# Swaps in a nanobody against a Hydrogenophaga TonB family protein

Target, a TonB family protein from Hydrogenophaga (possibly one domain of it): MKAITVVAPDYPKWISKVHSGSVLIRFTINPLGLVTGVTPRPDDNPELVRLMTEALETWRFEPPLRDGKPTSVRMNLPFRFAVQ

Starting nanobody, numbered sequentially rather than by an antibody scheme: QVQLQESGGGLVQAGGSLRLSCAASGNTSRIYRMGWYRQAPGKEREFVAGITSGGSIRYADSVKGRFTISRDNAKNTVYLQMNSLKPEDTAVYYCAVTDRYRGGVEFPLPYWGQGTQVTVSS

Co-folded model of the target and the binder:
């Protein structure tokens, strides 16, 4: 499965000085290659979750295939936000 | 662009071992973390292990003590030694890379390998 558009969250330096760390986010890449079902953990930093979700919703992938047919791929991935 | 090639998968009995390899080629100068992810049928793709160019290592809790990640920076190659394998380790294993601090955020680059199947029978 290959990404077409992957854009980093808009994470300015002034936010990074007060909000940093890792978040773990579930999401689905649907048969059209679009990101859906963005679901963070309840206890993760809500500001970082907001920033990552805004970026994830713009991501695009080549339609994932299973046995040559369009399918969905579920992800549960960490995103690390470092102080700048 | 970066190309990733996984190898080393196979069928083994529970308690057995396998060693996975992933070689990166192409525009490798920005590669910071190399890592392994896995996905079983009907499950989410999840992190397994990662190692930075400086040697900093992270493991998923489910594999700590059983899996060992290592890296050859000169070859842009990452290895995963999998010991004490369990049926729940059955999955396609994918290599992915991250670059350092893409706007302060680290996440897998869009260059996933094709994966290598690991099947652990009981």
């Amino acid at each position: 499965m290959k990404a077409i558009t992957v854009v980093a969250p808009d994470y300015p330096k002034w936010i990074s000085k007060v909000h940093s760390g890792s978040v773990l986010i579930r999401f689905t890449i649907n048969p059209l290659g679009l990101v859906t079902g963005v679901t963070p953990r309840p206890d993760d930093n809500p500001e970082l979750v907001r920033l990552m979700t805004e970026a994830l919703e713009t991501w695009r992938f080549e339609p994932p295939l299973r046995d040559g047919k369009p399918t969905s791929v579920r992800m549960n991935l960490p995103f690390r936000f470092a102080v700048q | 662009q970066v190309q990733l090639q996984e190898s080393g998968g196979g069928l083994v009995q529970a308690g057995g071992s396998l060693r996975l390899s992933c070689a990166a080629s192409g525009n490798t100068s920005r590669i910071y973390r190399m890592g392994w992810y896995r996905q079983a049928p009907g499950k989410e793709r999840e992190f397994v292990a990662g190692i930075t160019s400086g040697g900093s290592i992270r493991y998923a809790d489910s594999v700590k003590g059983r899996f060992t990640i290592s890296r050859d920076n000169a070859k842009n190659t990452v290895y995963l030694q999998m010991n004490s394998l369990k049926p729940e380790d059955t999955a396609v294993y994918y290599c992915a890379v991250t670059d350092r601090y893409r706007g302060g955020v680290e996440f897998p680059l869009p260059y996933w390998g094709q994966g290598t199947q690991v099947t652990v029978s009981s």

The site spans the target's strand residues from Val73 to Ala82 and a loop near its N-terminus. The nanobody's framework pairs backbones with target Arg74 and Asn76, while its CDR3 loop pairs with Arg80 and Ala82 and reaches nearby hydrophobic side chains.

All structures and binding effects here are computed from modelled interfaces, not measured. Each trial makes swaps in the working design, the best binder so far.

## Trial 1: V105D/P110W

Should V105D/P110W bind worse than the starting design?

Prediction: Yes, far worse. In CDR3, Val105 rests against target Pro9, Tyr11 and Phe81, and Pro110 against Ala3. The variant has no reliable pose. Burying aspartate's charge in a hydrophobic patch is probably costly, though the bulky tryptophan may contribute.

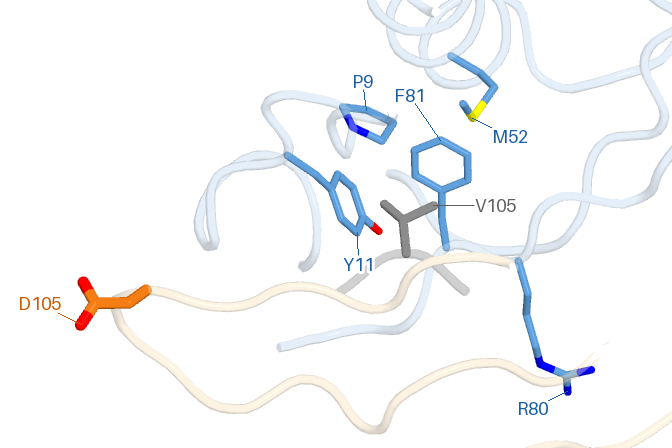
V105D overlaid on the earlier pose near target Pro9, Tyr11 and Phe81, with the old side chain gray, the new one orange and target residues blue. Here and below, any dashes link polar atoms that lie close in one sampled model; some don't hold up in repeat predictions, and the text doesn't count them.

## Trial 2: G104T/P110S

Is complex formation favoured or disfavoured by G104T/P110S?

Prediction: Strongly disfavoured. Binder Gly104 forms a backbone hydrogen bond with target Ala82. Branched threonine may distort that pairing, and serine offers Ala3 less nonpolar surface than proline. The pose becomes too uncertain to check either idea.

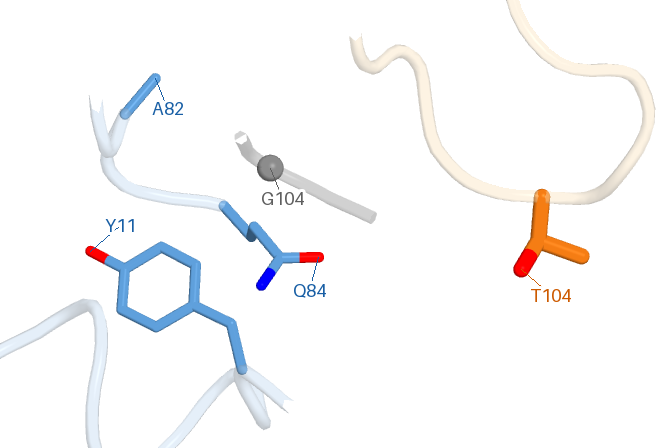
G104T overlaid on the earlier pose near target Ala82 and Gln84.

## Trial 3: R33E/P110H

Is R33E/P110H a good or bad idea for binding?

Prediction: Good, as expected affinity rises. Arg33 in CDR1 puts a positive charge near target Arg80. Glu33 removes that repulsion without forming a steady contact here, and binder Glu106 gains a salt bridge to Arg80. His110 packs against target Val6, where proline met Ala3. Either swap could explain the gain, and both enter the working design.

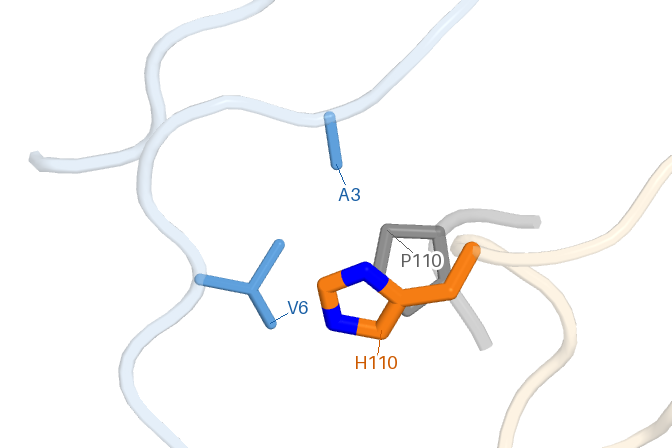
P110H beside target Ala3 and Val6.

## Trial 4: Y32W/R100K/L109G

Should Y32W/R100K/L109G weaken binding?

Prediction: No, it should bind better. Binder Tyr32 and Arg100 only graze target Arg80 and Ala82, respectively, and their replacements make no lasting contact. Leu109 packs against target Val6, whereas Gly109 just brushes Ala3, Val6 and Phe61. These contacts do not explain the gain, although glycine might let CDR3 settle more easily. All three swaps carry forward.

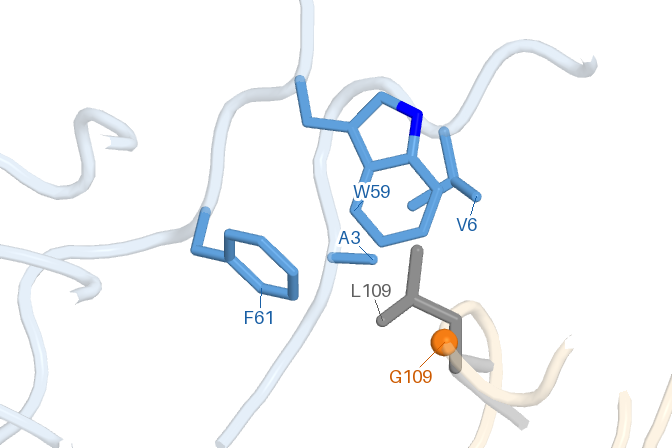
L109G near target Ala3, Val6, Trp59 and Phe61.

## Trial 5: R102L

Does R102L favour or disfavour the complex?

Prediction: It heavily disfavours it. Arg102 in CDR3 only skims target Val7 and Ala8, yet leucine leaves no dependable pose. So little contact cannot account for the loss. Arginine may instead support the loop's shape or suit a solvent-exposed position.

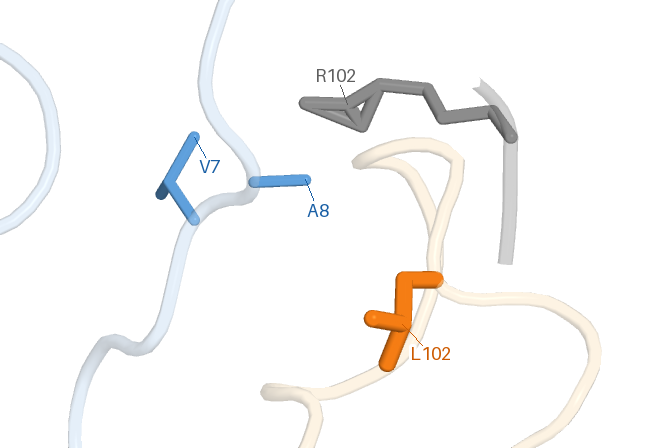
R102L overlaid on the earlier pose near target Val7 and Ala8.

## Trial 6: R58S

Is R58S good or bad for binding?

Prediction: Neither, as modelled binding holds steady. Arg58 in CDR2 lies against target Arg80 despite their like charges, while serine makes no stable contact. Lost packing and relieved repulsion may cancel. The working design keeps Arg58.

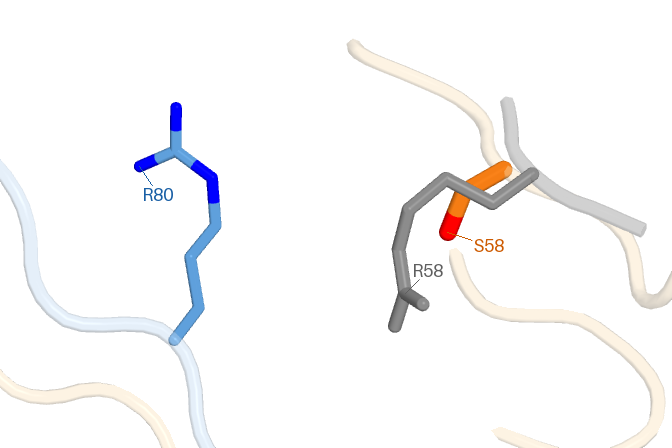
R58S beside target Arg80.

## Trial 7: G103T/V105M/F107L

Would G103T/V105M/F107L bind worse than the working design?

Prediction: Yes, by a wide margin. Binder Gly103 hydrogen-bonds through its backbone to target Gln84, Val105 fills its hydrophobic patch, and Phe107 packs against Val6, Ala8, Trp59 and Phe79. No convincing pose remains. Methionine and leucine are still nonpolar, so shape may matter, or threonine may disturb the loop.

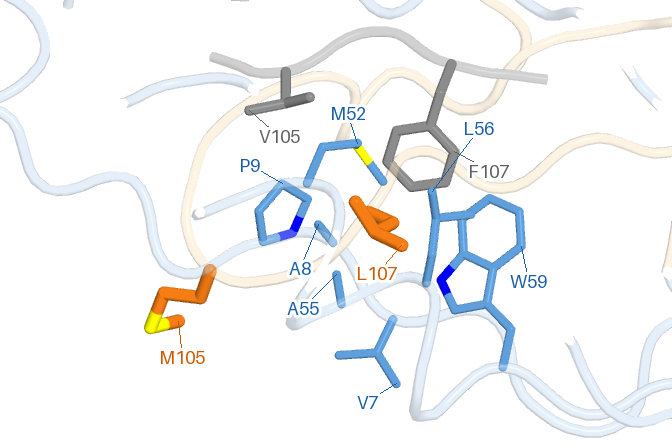
F107L/V105M overlaid on the earlier pose near target Ala8, Pro9, Met52 and Trp59.

## Trial 8: Y101S/R102Y/V105I

Is association favoured or disfavoured by Y101S/R102Y/V105I?

Prediction: Sharply disfavoured. Binder Tyr101 has no steady target contact, Arg102 has little, and Val105 is packed. Isoleucine adds just one carbon but could crowd the patch around target Pro9. The pose is unresolved, and losing Arg102, already costly in trial 5, could suffice.

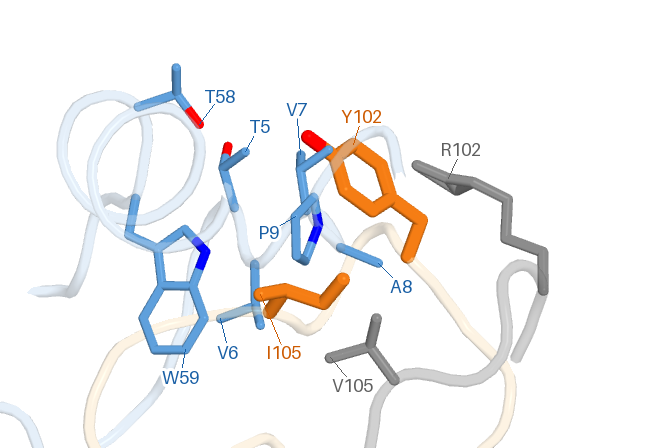
V105I/R102Y overlaid on the earlier pose near target Val7, Ala8, Pro9 and Trp59.

## Trial 9: R58L/Y101W

Is R58L/Y101W a good move or a bad one?

Prediction: Bad, with a steep drop in expected binding and no trustworthy pose. Leucine removes the binder's charge beside target Arg80, but so does the tolerated serine. Leucine's shape or tryptophan's bulk within CDR3 is a likelier cause, though Tyr101 has no regular target contact to lose.

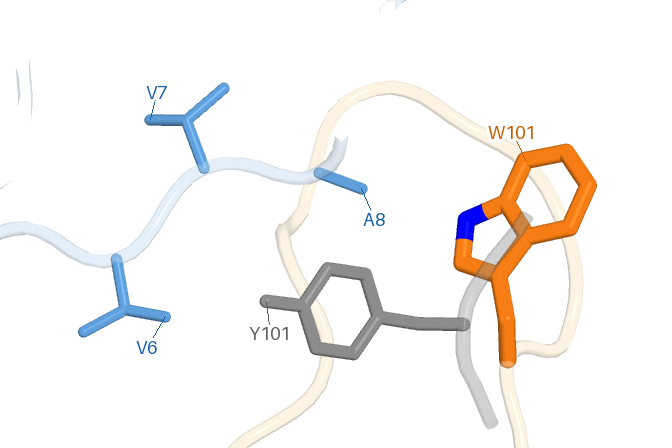
Y101W overlaid on the earlier pose near target Val6, Val7 and Ala8.

## Trial 10: T98D/F107D

Should T98D/F107D lower affinity?

Prediction: Yes, greatly. Binder Thr98 makes no steady target contact, but Phe107 sits among hydrophobic residues, including target Trp59 and Phe79. Trading its ring for a small charged group plausibly explains why no clear pose emerges, although the swaps are not separated.

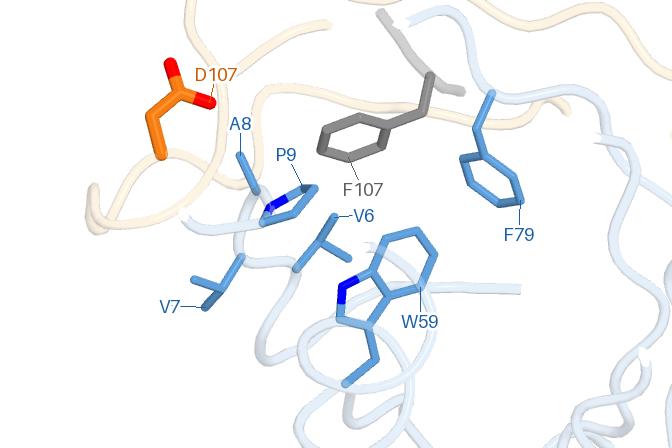
F107D overlaid on the earlier pose near target Val6, Ala8, Trp59 and Phe79.

## Trial 11: P108W/H110V

Does P108W/H110V promote or hinder complex formation?

Prediction: It hinders it severely. Binder Pro108 lightly touches target Trp59, Leu77 and Pro78, and His110 now only grazes Ala3 and Val6. The variant's placement is uncertain. Tryptophan may be too large, or CDR3 may miss proline's rigidity or histidine's fit.

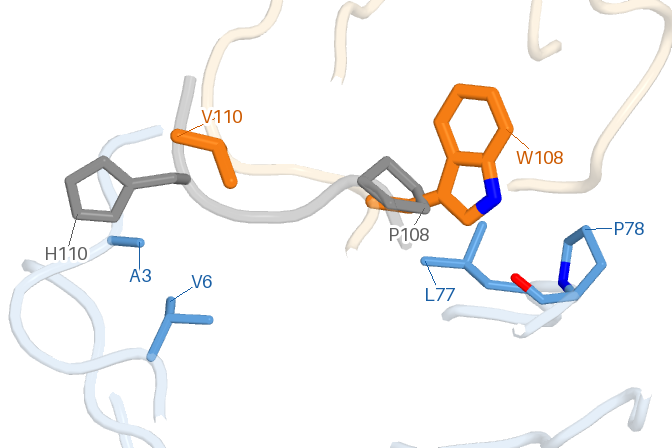
P108W/H110V near target Ala3, Val6, Leu77 and Pro78.

## Trial 12: E33Q/R58K/G104P

Is E33Q/R58K/G104P a good or bad idea?

Prediction: Bad, as computed binding falls steeply and the pose is in doubt. In the working design, Glu33 now forms a salt bridge with target Arg80, which neutral glutamine cannot do. Lys58 keeps a positive charge. Proline lacks a backbone NH and could disrupt the pairing of position 104 with target Ala82.

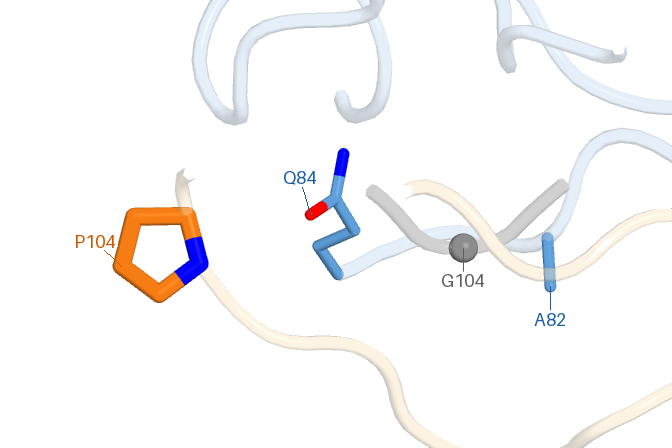
G104P overlaid on the earlier pose near target Ala82 and Gln84.

## Trial 13: R58F/F107H

Should the R58F/F107H variant be the weaker binder?

Prediction: Yes, much weaker, with no settled pose. Histidine keeps a ring at binder position 107 but is smaller and more polar, probably a poor match for target Trp59 and Phe79. Phenylalanine replacing Arg58 beside target Arg80 may also contribute.

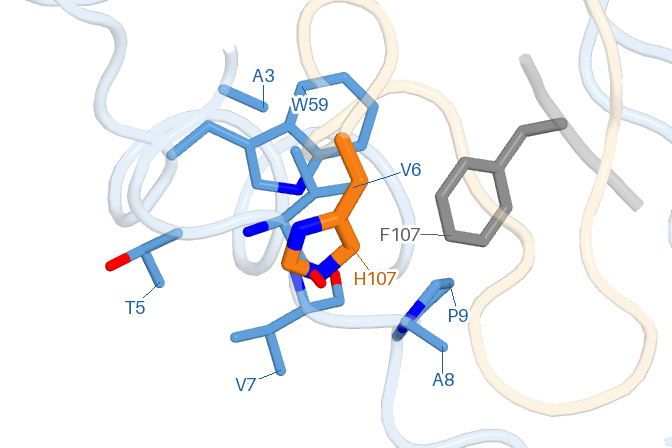
F107H overlaid on the earlier pose near target Val6, Ala8 and Trp59.

## Trial 14: R58P/G109S

Is the complex favoured or disfavoured by R58P/G109S?

Prediction: Strongly disfavoured, and no pose is dependable. Losing Arg58's contact with target Arg80 is tolerated in trial 6, but proline could also deform the binder's backbone. Serine may restrict CDR3 where Gly109 passes target Val6.

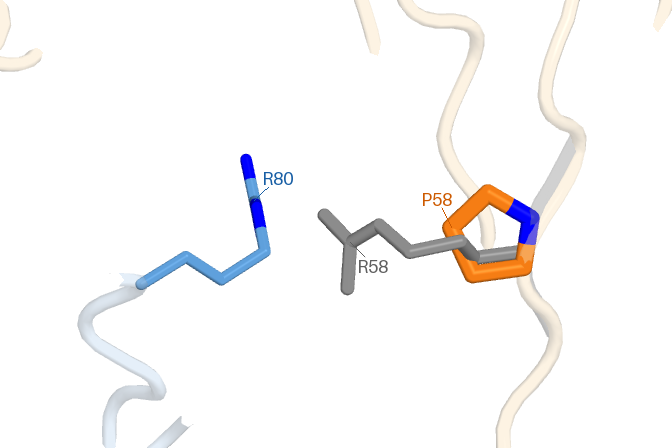
R58P overlaid on the earlier pose near target Arg80.

## Trial 15: G104A/G109A

Is G104A/G109A helpful or harmful?

Prediction: Very harmful to modelled binding, leaving the pose undetermined. Each swap adds only a methyl group to CDR3, one beside target Ala82 and one near Val6. At least one site appears to need glycine's small size or flexibility. Position 109 holds leucine in earlier bound models, which casts more suspicion on 104.

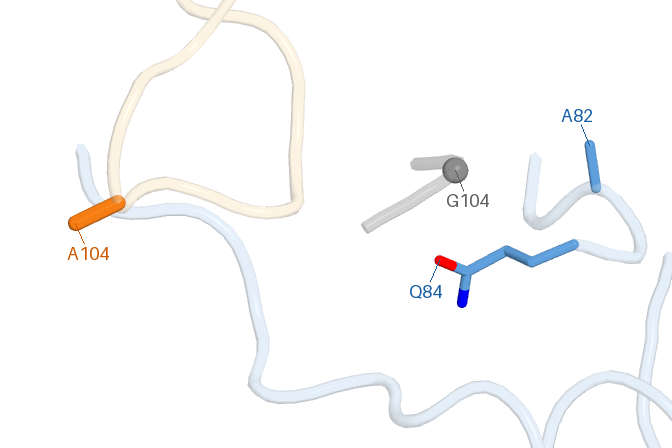
G104A overlaid on the earlier pose near target Ala82 and Gln84.

## Trial 16: T98I/V105I/G109L

Would T98I/V105I/G109L bind less well than the working design?

Prediction: Yes, far less well, with no credible pose. Leu109 restores the binder's original residue near target Val6, Ile105 enlarges the side chain against Pro9, Tyr11 and Phe81, and Ile98 replaces a residue without steady contact. Crowding in CDR3 is possible, but no single swap can be blamed.

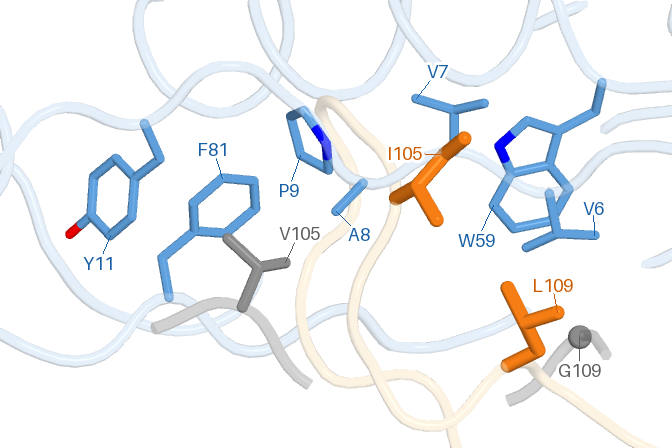
V105I/G109L overlaid on the earlier pose near target Val6, Pro9, Tyr11 and Phe81.

## Trial 17: D99V

Is complex formation favoured or disfavoured by D99V?

Prediction: Favoured. Neither aspartate nor valine at this CDR3 position holds a contact with the target. Elsewhere, framework Glu44 gains a salt bridge to target Arg74. The effect seems indirect, perhaps through the loop's shape. The swap is kept.

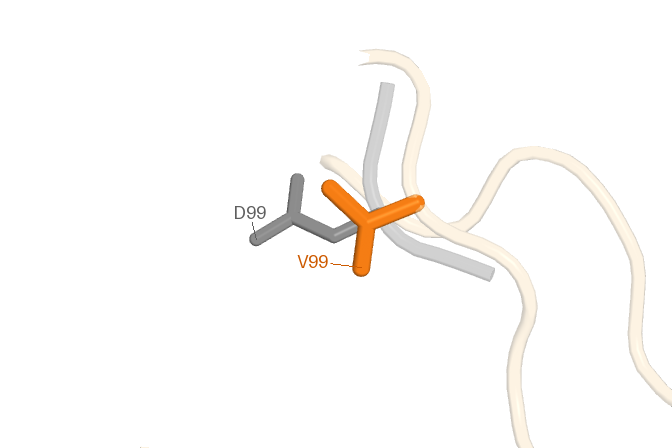
D99V, with no target residue close enough to be drawn.

## The final design

The best design carries Y32W/R33E/D99V/R100K/L109G/P110H. It is predicted to bind far better than the start, with a confidently modelled interface.

Final sequence: QVQLQESGGGLVQAGGSLRLSCAASGNTSRIWEMGWYRQAPGKEREFVAGITSGGSIRYADSVKGRFTISRDNAKNTVYLQMNSLKPEDTAVYYCAVTVKYRGGVEFPGHYWGQGTQVTVSS

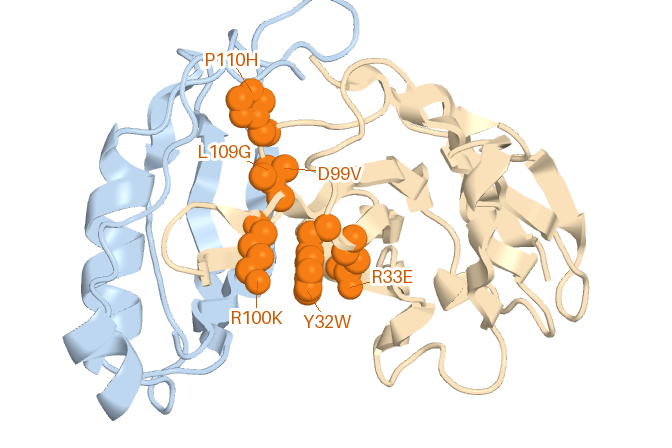
The final complex, with the target pale blue, the binder pale orange and changed side chains as orange spheres.

## What this target wants

The predictions favour a CDR3 that pairs with the target's strand and fills the hydrophobic surface beside it. That means flexible Gly103 and Gly104 by target Gln84 and Ala82, compact Val105 against Pro9, Tyr11 and Phe81, and aromatic Phe107 against Val6, Ala8, Trp59 and Phe79. Pro108 and His110 add packing on Leu77 and on Ala3 and Val6, respectively.

Acidic side chains suit the target's arginines in these models, with binder Glu106 meeting Arg80, Glu33 replacing a repulsive charge nearby, and Glu44 meeting Arg26 and Arg74. The framework, never varied, also supplies hydrogen bonds from Gln39, Gly42 and Arg45 and aromatic packing from Tyr37 and Trp112.

The predictions also favour keeping Val99, Arg102 and Gly109 despite their scant contact. They argue against charge or altered shape at 105 and 107, and against side chains on the CDR3 glycines, though these cautions rest on combined swaps.